Mutations of a minibinder against a bacterial thioesterase

The starting design is a 63-residue minibinder that lays one strand alongside a strand of its target, a bacterial thioesterase, and rests its helix against a target helix. All structures and binding outcomes described here are computational estimates, and none has been measured.

Target sequence: MKDIFPTPGASVTVTDEMCDMNGHMNVRFYQTIPMDYDSNFYHSLGFGEDYISKGYSSFTLEQNISYLKECLKGEVLTPRFRMLNVNKKLYHYVCAICKENDEVAALVETVEIHIDMTIRKSAEMSDEIFKTMADMKKDHDLSDPYPFDIKLKIKSTT

Starting design: KWRVKIIIEKDGKTYVFEIELPGSLTYREVKYIVDEEVQAFIEEVLEDGLGITVTIRYEKDDI

The predicted pose of the binder on its target:
């Protein structure tokens, strides 16, 4: 999966607290793993403490989740990311929840919108943030062709 | 206020839900609530989570 989703997030071991009584990971944890705001992925996009303290954030507009395989207690899961599209207000990426055997347990496709919290409205990213995300997309475009269906889209605004 | 549309697809069947939540909630609070609702529907109604596709669309009046 690293040849398709080149950016890894922090690995997570499935715990009892994440599971139902049958030892199967609850559905809600499939998407919390990639949404960990303390993860290196979100920090690598430029959402560090300084940027957030200035009142900038992002929030989810649309998400598509495909649940492909069950995850069991004790399994180690690695979220892996691929940036698909970026414009000055929106970014569109996929997180594959990968098992140790390289199986994909879930695909979490997300469209996020950049927010200025001081006015509580969408706003264009700073040039620095946009460049960071655009550079990530260029790097990810060097990966193997994306083999899954893309369910969401954003319009290019330049 | 928040309006959240949830579309769940399994075995050629489509289930559509809309949830309204107070605009005072943060998006993280909204997401937690929505994730719990999706899990409850999958567990109680569908009995099996595999082969399910979930689409969630978030809207807030002020944005």
């Amino acid at each position: 999966m690293k040849d398709i989703f080149p950016t890894p997030g922090a690995s997570v071991t499935v715990t009892d607290e994440m599971c139902d009584m049958n030892g199967h990971m609850n559905v809600r944890f499939y998407q919390t793993i990639p949404m960990d705001y303390d993860s290196n992925f979100y920090h690598s996009l430029g959402f560090g403490e300084d940027y957030i303290s200035k009142g900038y954030s992002s929030f989810t507009l649309e998400q598509n989740i495909s649940y492909l395989k069950e995850c069991l207690k004790g399994e180690v899961l690695t979220p892996r990311f691929r940036m698909l599209n970026v414009n000055k207000k929106l970014y569109h990426y996929v997180c594959a929840i990968c098992k140790e055997n390289d199986e994909v347990a879930a695909l979490v496709e997300t469209v996020e919108i950049h927010i200025d919290m001081t006015i509580r409205k969408s706003a264009e990213m700073s040039d620095e943030i946009f460049k960071t995300m655009a550079d990530m997309k260029k790097d990810h475009d060097l990966s193997d062709p994306y083999p899954f269906d893309i369910k969401l889209k954003i319009k290019s605004t330049t | 206020k928040w309006r959240v549309k949830i579309i769940i697809e399994k075995d050629g069947k489509t289930y559509v839900f809309e949830i309204e939540l107070p605009g005072s909630l943060t998006y993280r609070e909204v997401k937690y609530i929505v994730d719990e609702e999706v899990q409850a529907f999958i567990e109680e109604v569908l009995e099996d989570g595999l082969g399910i596709t979930v689409t969630i669309r978030y809207e807030k009046d002020d944005i």

The binder's third strand, from Gly51 to Tyr58, forms backbone hydrogen bonds with target Tyr67, Ile65, Gln63 and Leu61, while binder Arg57 forms a salt bridge with target Glu62. Along the binder helix, Tyr27, Lys31, Asp35 and Ile42 meet target Phe59, Met35, Gln31 and Val27, respectively. The loop joining helix and strand lies by target Lys69 and Glu70. Each step mutates the running best, which is initially this design.

Step 1. The binder with Leu50→Asn is predicted to be a hit comparable to the running best. In the binder loop, leucine rests against target Lys69 and Glu70. Asparagine gives up Lys69 but adds a hydrogen bond to the Glu70 backbone, apparently an even exchange. Leu50 stays.

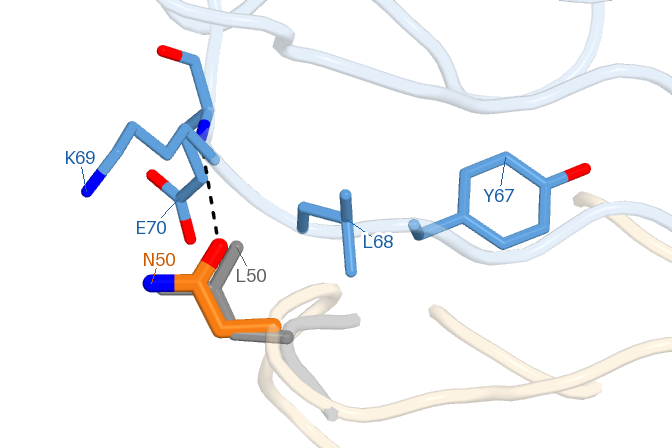
Leu50→Asn beside target Lys69 and Glu70, with the old side chain gray, the new one orange and target residues blue. In every panel, a dashed line is a polar contact in that particular model; a bond that most other predictions lack is treated as absent in the text.

Step 2. Against the target, the Asp35→Gln form is computed to perform on a par with the running best. This helix position loses its charge and its hydrogen bond to target Gln31, though it still touches that residue. New contacts elsewhere, including a salt bridge from binder Arg28 to target Asp36, bring no net benefit, and the mutation is dropped.

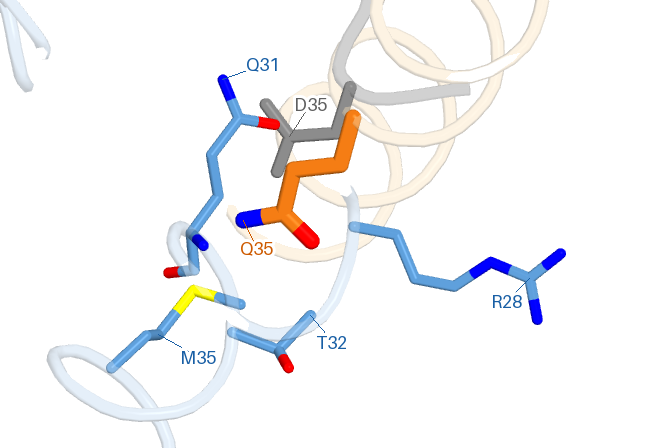
Asp35→Gln with target Arg28, Gln31, Thr32 and Met35.

Step 3. Modeling suggests that, upon Val38→Thr/Tyr58→Leu, the binder retains its affinity. In the helix, threonine grazes target Gln31, where valine has no steady contact. In the strand, leucine loses the tyrosine's contact with target Thr60 but keeps the backbone bond to Leu61, which needs no aromatic ring. Neither mutation is carried forward.

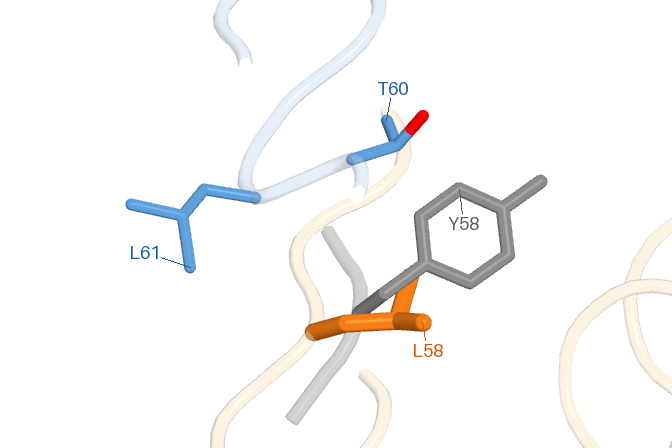
Tyr58→Leu with target Thr60 and Leu61.

Step 4. The Ile42→Leu variant is likely to bind about as well as the running best. Both isomers reach from the binder helix to target Val27, so this hydrophobic contact seems indifferent to where the side chain branches. Ile42 remains.

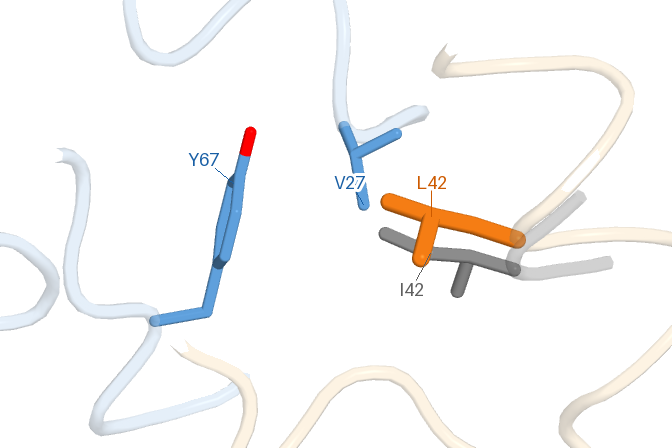
Ile42→Leu near target Val27 and Tyr67.

Step 5. Swapping in Asp35→Ala is expected to make a far stronger binder. Alanine forfeits the hydrogen bond to target Gln31 and nestles against both Gln31 and Arg28. Elsewhere, binder Arg28 pairs with target Asp36 and binder Lys31 hydrogen-bonds to target Thr60, while binder Trp2 leaves target Phe59 and binder Glu36 loses its salt bridge to target Arg28. Since neutral glutamine does not help, charge removal alone is an unlikely explanation. The site may instead penalize strongly polar groups, which must shed water on binding. This variant becomes the running best.

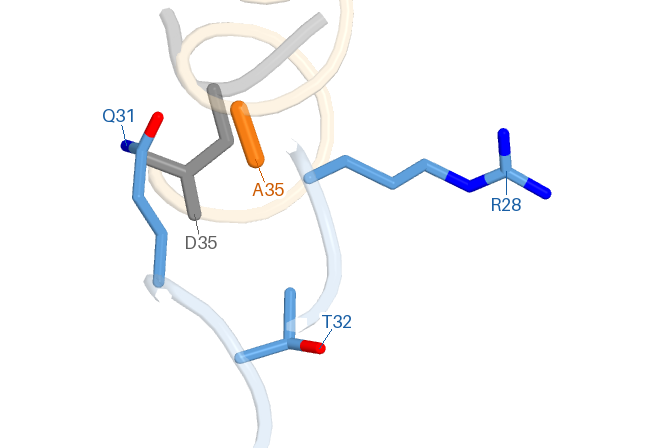
Asp35→Ala with target Arg28, Gln31 and Thr32.

Step 6. With Tyr27→Met, the binder is a stronger predicted hit than the running best. Either helix residue lies against target Phe59 and Thr60, and binder Trp2 now regains Phe59. Flexible methionine may fit this surface more easily than a rigid ring, although the contacts do not settle the cause. Met27 is carried forward.

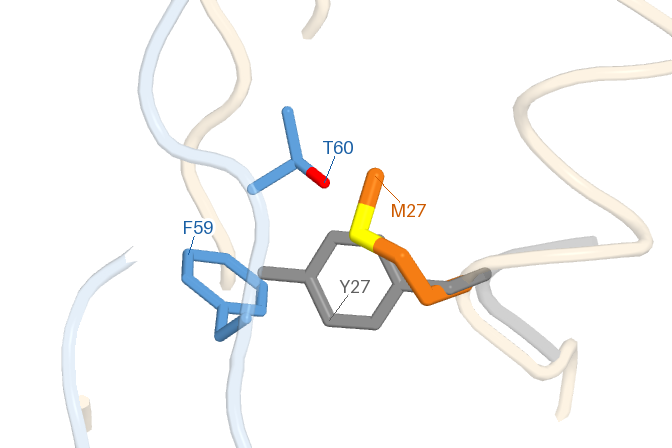
Tyr27→Met beside target Phe59 and Thr60.

Step 7. The Ile63→Met form is modeled as performing level with the running best. At the binder's C-terminus, isoleucine only brushes target Ile115 and Arg120, whereas methionine settles against Phe59, Met117 and Arg120. The fuller contact may count for little because chain ends tend to be mobile. Ile63 stays.

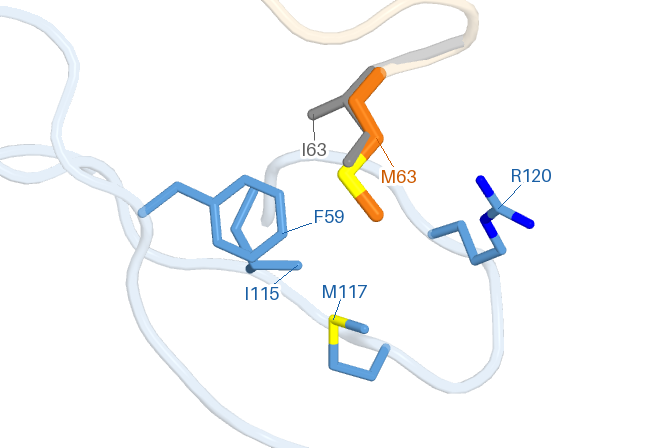
Ile63→Met among target Phe59, Ile115, Met117 and Arg120.

Step 8. Upon Gly49→Phe/Ile52→Ala, modeling suggests, the binder gains affinity. The loop glycine scarcely reaches target Val27 and Tyr67, while phenylalanine engages both, along with Tyr30 and Glu70. In the strand, alanine keeps the backbone bond to Tyr67 but gives up side-chain packing there. Binder Ile42 now reaches Tyr67, binder Gln39 hydrogen-bonds to the Val27 backbone, and several other contacts shift. The ring plausibly covers a hydrophobic patch while alanine makes room, but neither mutation can be credited alone. Both enter the running best.

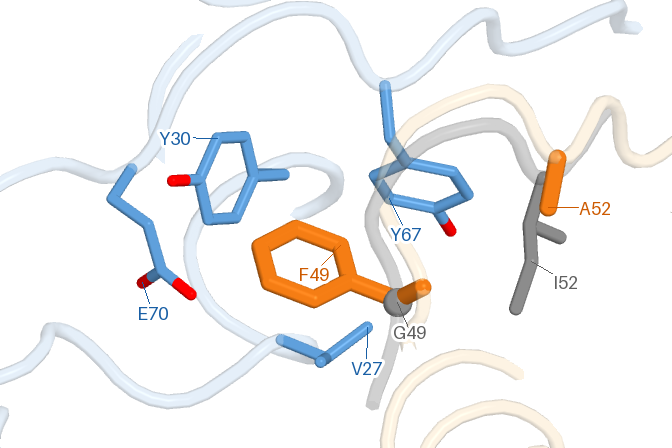
Gly49→Phe/Ile52→Ala with target Val27, Tyr30, Tyr67 and Glu70.

Step 9. The Lys60→Leu variant is predicted to bind about as avidly as the running best. Leucine preserves this strand position's contact with target Phe59 and removes a positive charge near target Arg120. That repulsion may be weak to begin with, perhaps screened by solvent. Lys60 is retained.

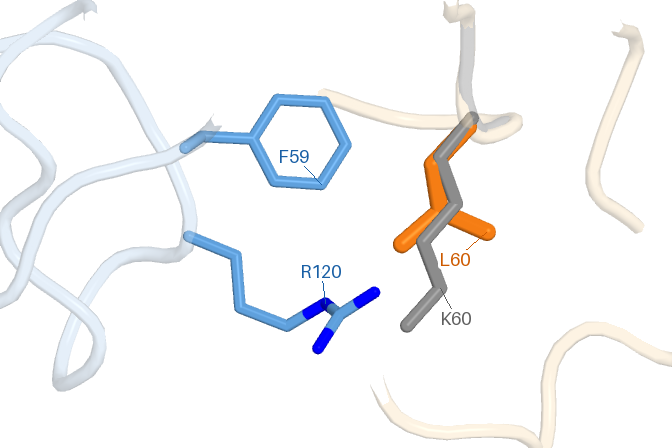
Lys60→Leu near target Phe59 and Arg120.

Step 10. Introducing Tyr32→Arg is expected to leave an equally good binder. From the binder helix, tyrosine covers target Thr32, Met35 and Asp36 and hydrogen-bonds to the last. Arginine keeps Met35 and forms a salt bridge with Asp36, so charge pairing may just offset the lost ring packing. Tyr32 stays.

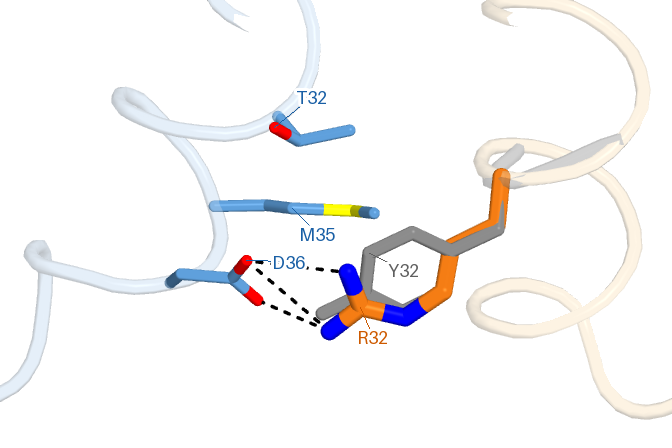
Tyr32→Arg with target Thr32, Met35 and Asp36.

Step 11. The binder with Lys31→Arg/Leu50→Ile is computed to be a comparable hit. Arginine reproduces the lysine's hydrogen bond to target Thr60 and salt bridge to Glu112. Isoleucine extends the loop's contact from target Lys69 to the stretch from Tyr67 to Glu70, while binder Phe49 loses Glu70. The wider contact yields no evident advantage, and the pair is set aside.

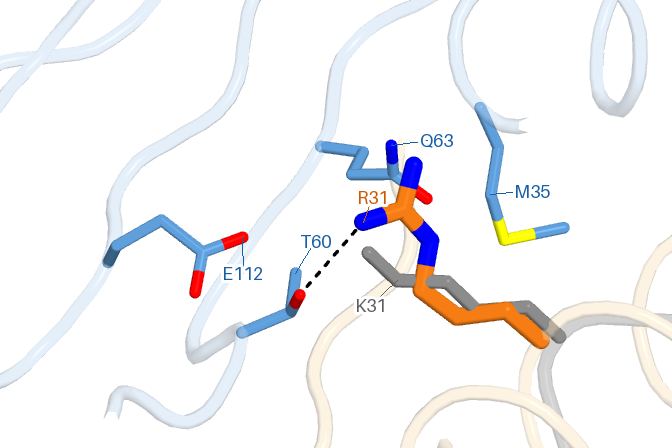
Lys31→Arg with target Met35, Thr60, Gln63 and Glu112.

Step 12. Against the target, the Val54→Met form is predicted to match the running best. Both strand residues touch target Ile65 and Tyr67, and the longer methionine also reaches Gln31. However, binder Gln39 loses its bond to the target Val27 backbone and binder Ile42 leaves Tyr67, which may cancel the gain. Val54 remains.

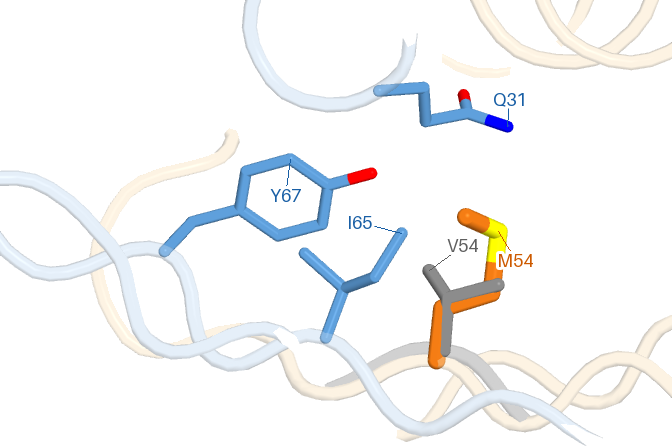
Val54→Met among target Gln31, Ile65 and Tyr67.

Step 13. Modeling indicates that, upon Ala35→Tyr, the binder keeps its affinity. Tyrosine leaves target Arg28, lies along Gln31, Thr32 and Met35, and hydrogen-bonds to Gln63. Small size is therefore not required at this helix position. Alanine and tyrosine both offer nonpolar surface, which may be what separates them from aspartate and glutamine. Ala35 is kept.

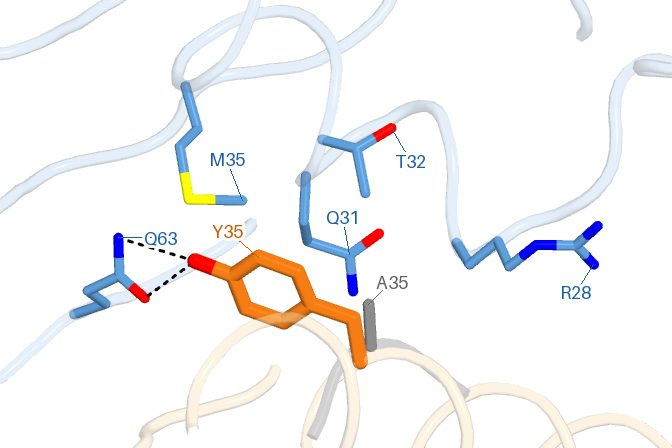
Ala35→Tyr with target Arg28, Gln31, Thr32, Met35 and Gln63.

Step 14. The Val54→Ala variant is likely to bind about as well as the running best. Alanine loses side-chain contact with target Ile65 and Tyr67 but maintains the backbone bond to Ile65. Together with the methionine result, this suggests that strand pairing matters more here than side-chain size. The running best is unchanged.

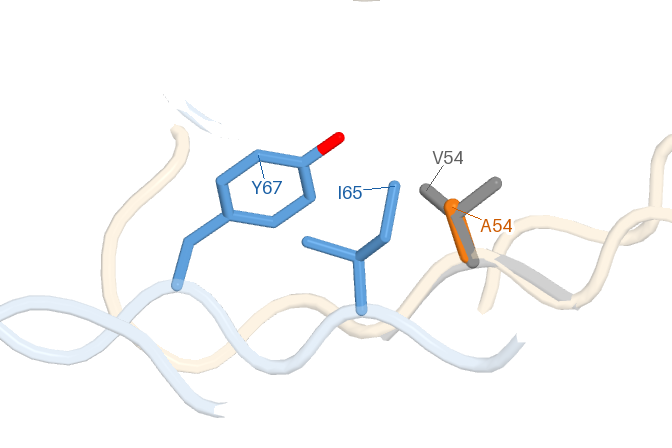
Val54→Ala beside target Ile65 and Tyr67.

Step 15. Swapping in Phe49→Pro leaves predicted binding about the same. Proline holds on to target Val27 and Tyr67 but not Tyr30 or Glu70, and binder Asp48 no longer sits near the like-charged Glu70. A stiffer loop or reduced repulsion could compensate for the smaller contact. Phe49 stays.

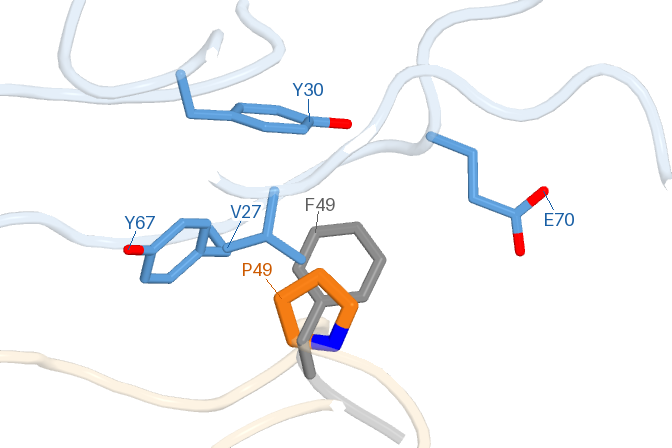
Phe49→Pro with target Val27, Tyr30, Tyr67 and Glu70.

Step 16. With Phe49→Tyr, the binder is modeled as a hit comparable to the running best. The ring still meets target Val27, Tyr30 and Tyr67, adding a hydrogen bond to Tyr30 and losing Glu70. Phenylalanine, proline and tyrosine all cover Val27 and Tyr67, which may be the contact that matters. The mutation is not adopted.

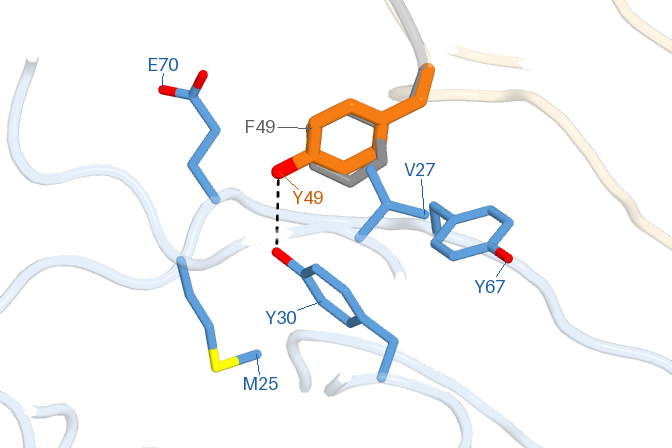
Phe49→Tyr with target Met25, Val27, Tyr30, Tyr67 and Glu70.

Step 17. The Glu36→Trp form is expected to perform on a par with the running best. In the current binder helix, glutamate leans on target Arg28 without a salt bridge, and tryptophan does the same. The larger side chain finds no new partner, and Glu36 is retained.

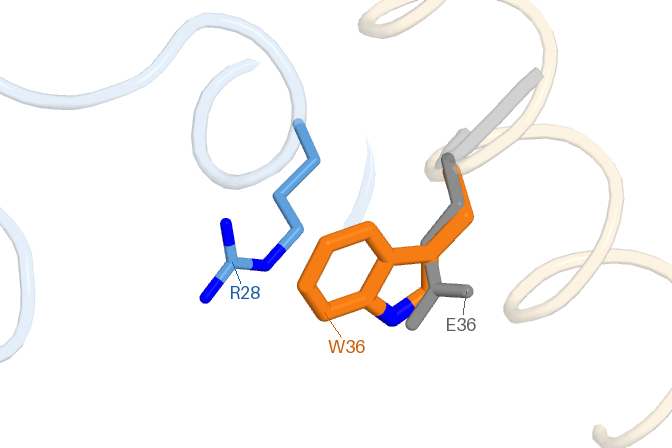
Glu36→Trp beside target Arg28.

The best design overall is the one from step 8, carrying Tyr27→Met/Asp35→Ala/Gly49→Phe/Ile52→Ala. Its predicted binding is far better than that of the starting design, and its interface is modeled with confidence.

Final design: KWRVKIIIEKDGKTYVFEIELPGSLTMREVKYIVAEEVQAFIEEVLEDFLGATVTIRYEKDDI

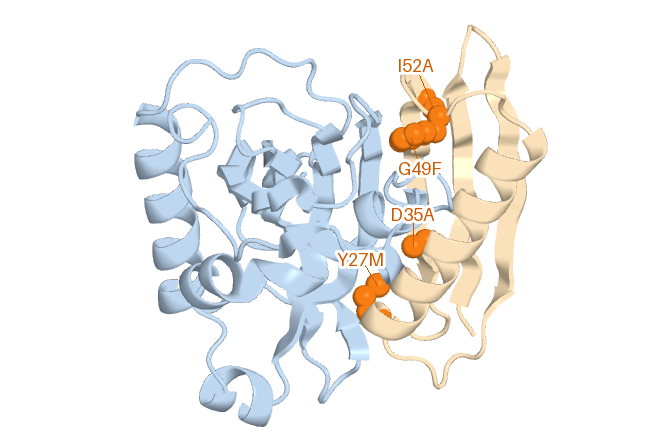
The whole final complex, with the target pale blue, the binder pale orange and side chains that differ from the start as orange spheres.

Against this target, the predictions favor a binder that pairs its strand, positions 51 to 58, with the target backbone from Leu61 to Tyr67. The strand side chains tested are permissive: alanine, valine and methionine all serve at 54. Binder Thr55 and Arg57 supply polar contacts to target Asn64 and Glu62, though their importance is untested.

On the binder helix, the predictions favor alanine or tyrosine at 35, facing target Gln31, and methionine over tyrosine at 27, facing target Phe59 and Thr60. They accept lysine or arginine at 31 opposite target Glu112, tyrosine or arginine at 32 opposite target Asp36, and an aliphatic residue at 42 against target Val27. In the loop, they favor a ring at 49 over target Val27 and Tyr67, tested only together with alanine at 52.

The main things to avoid are aspartate or glutamine at binder position 35 and, less strongly, tyrosine at 27 and the combination of Gly49 with Ile52. Extra contacts at binder positions 50, 54 and 63, more bulk at 36 and charge removal at 60 bring no predicted gain.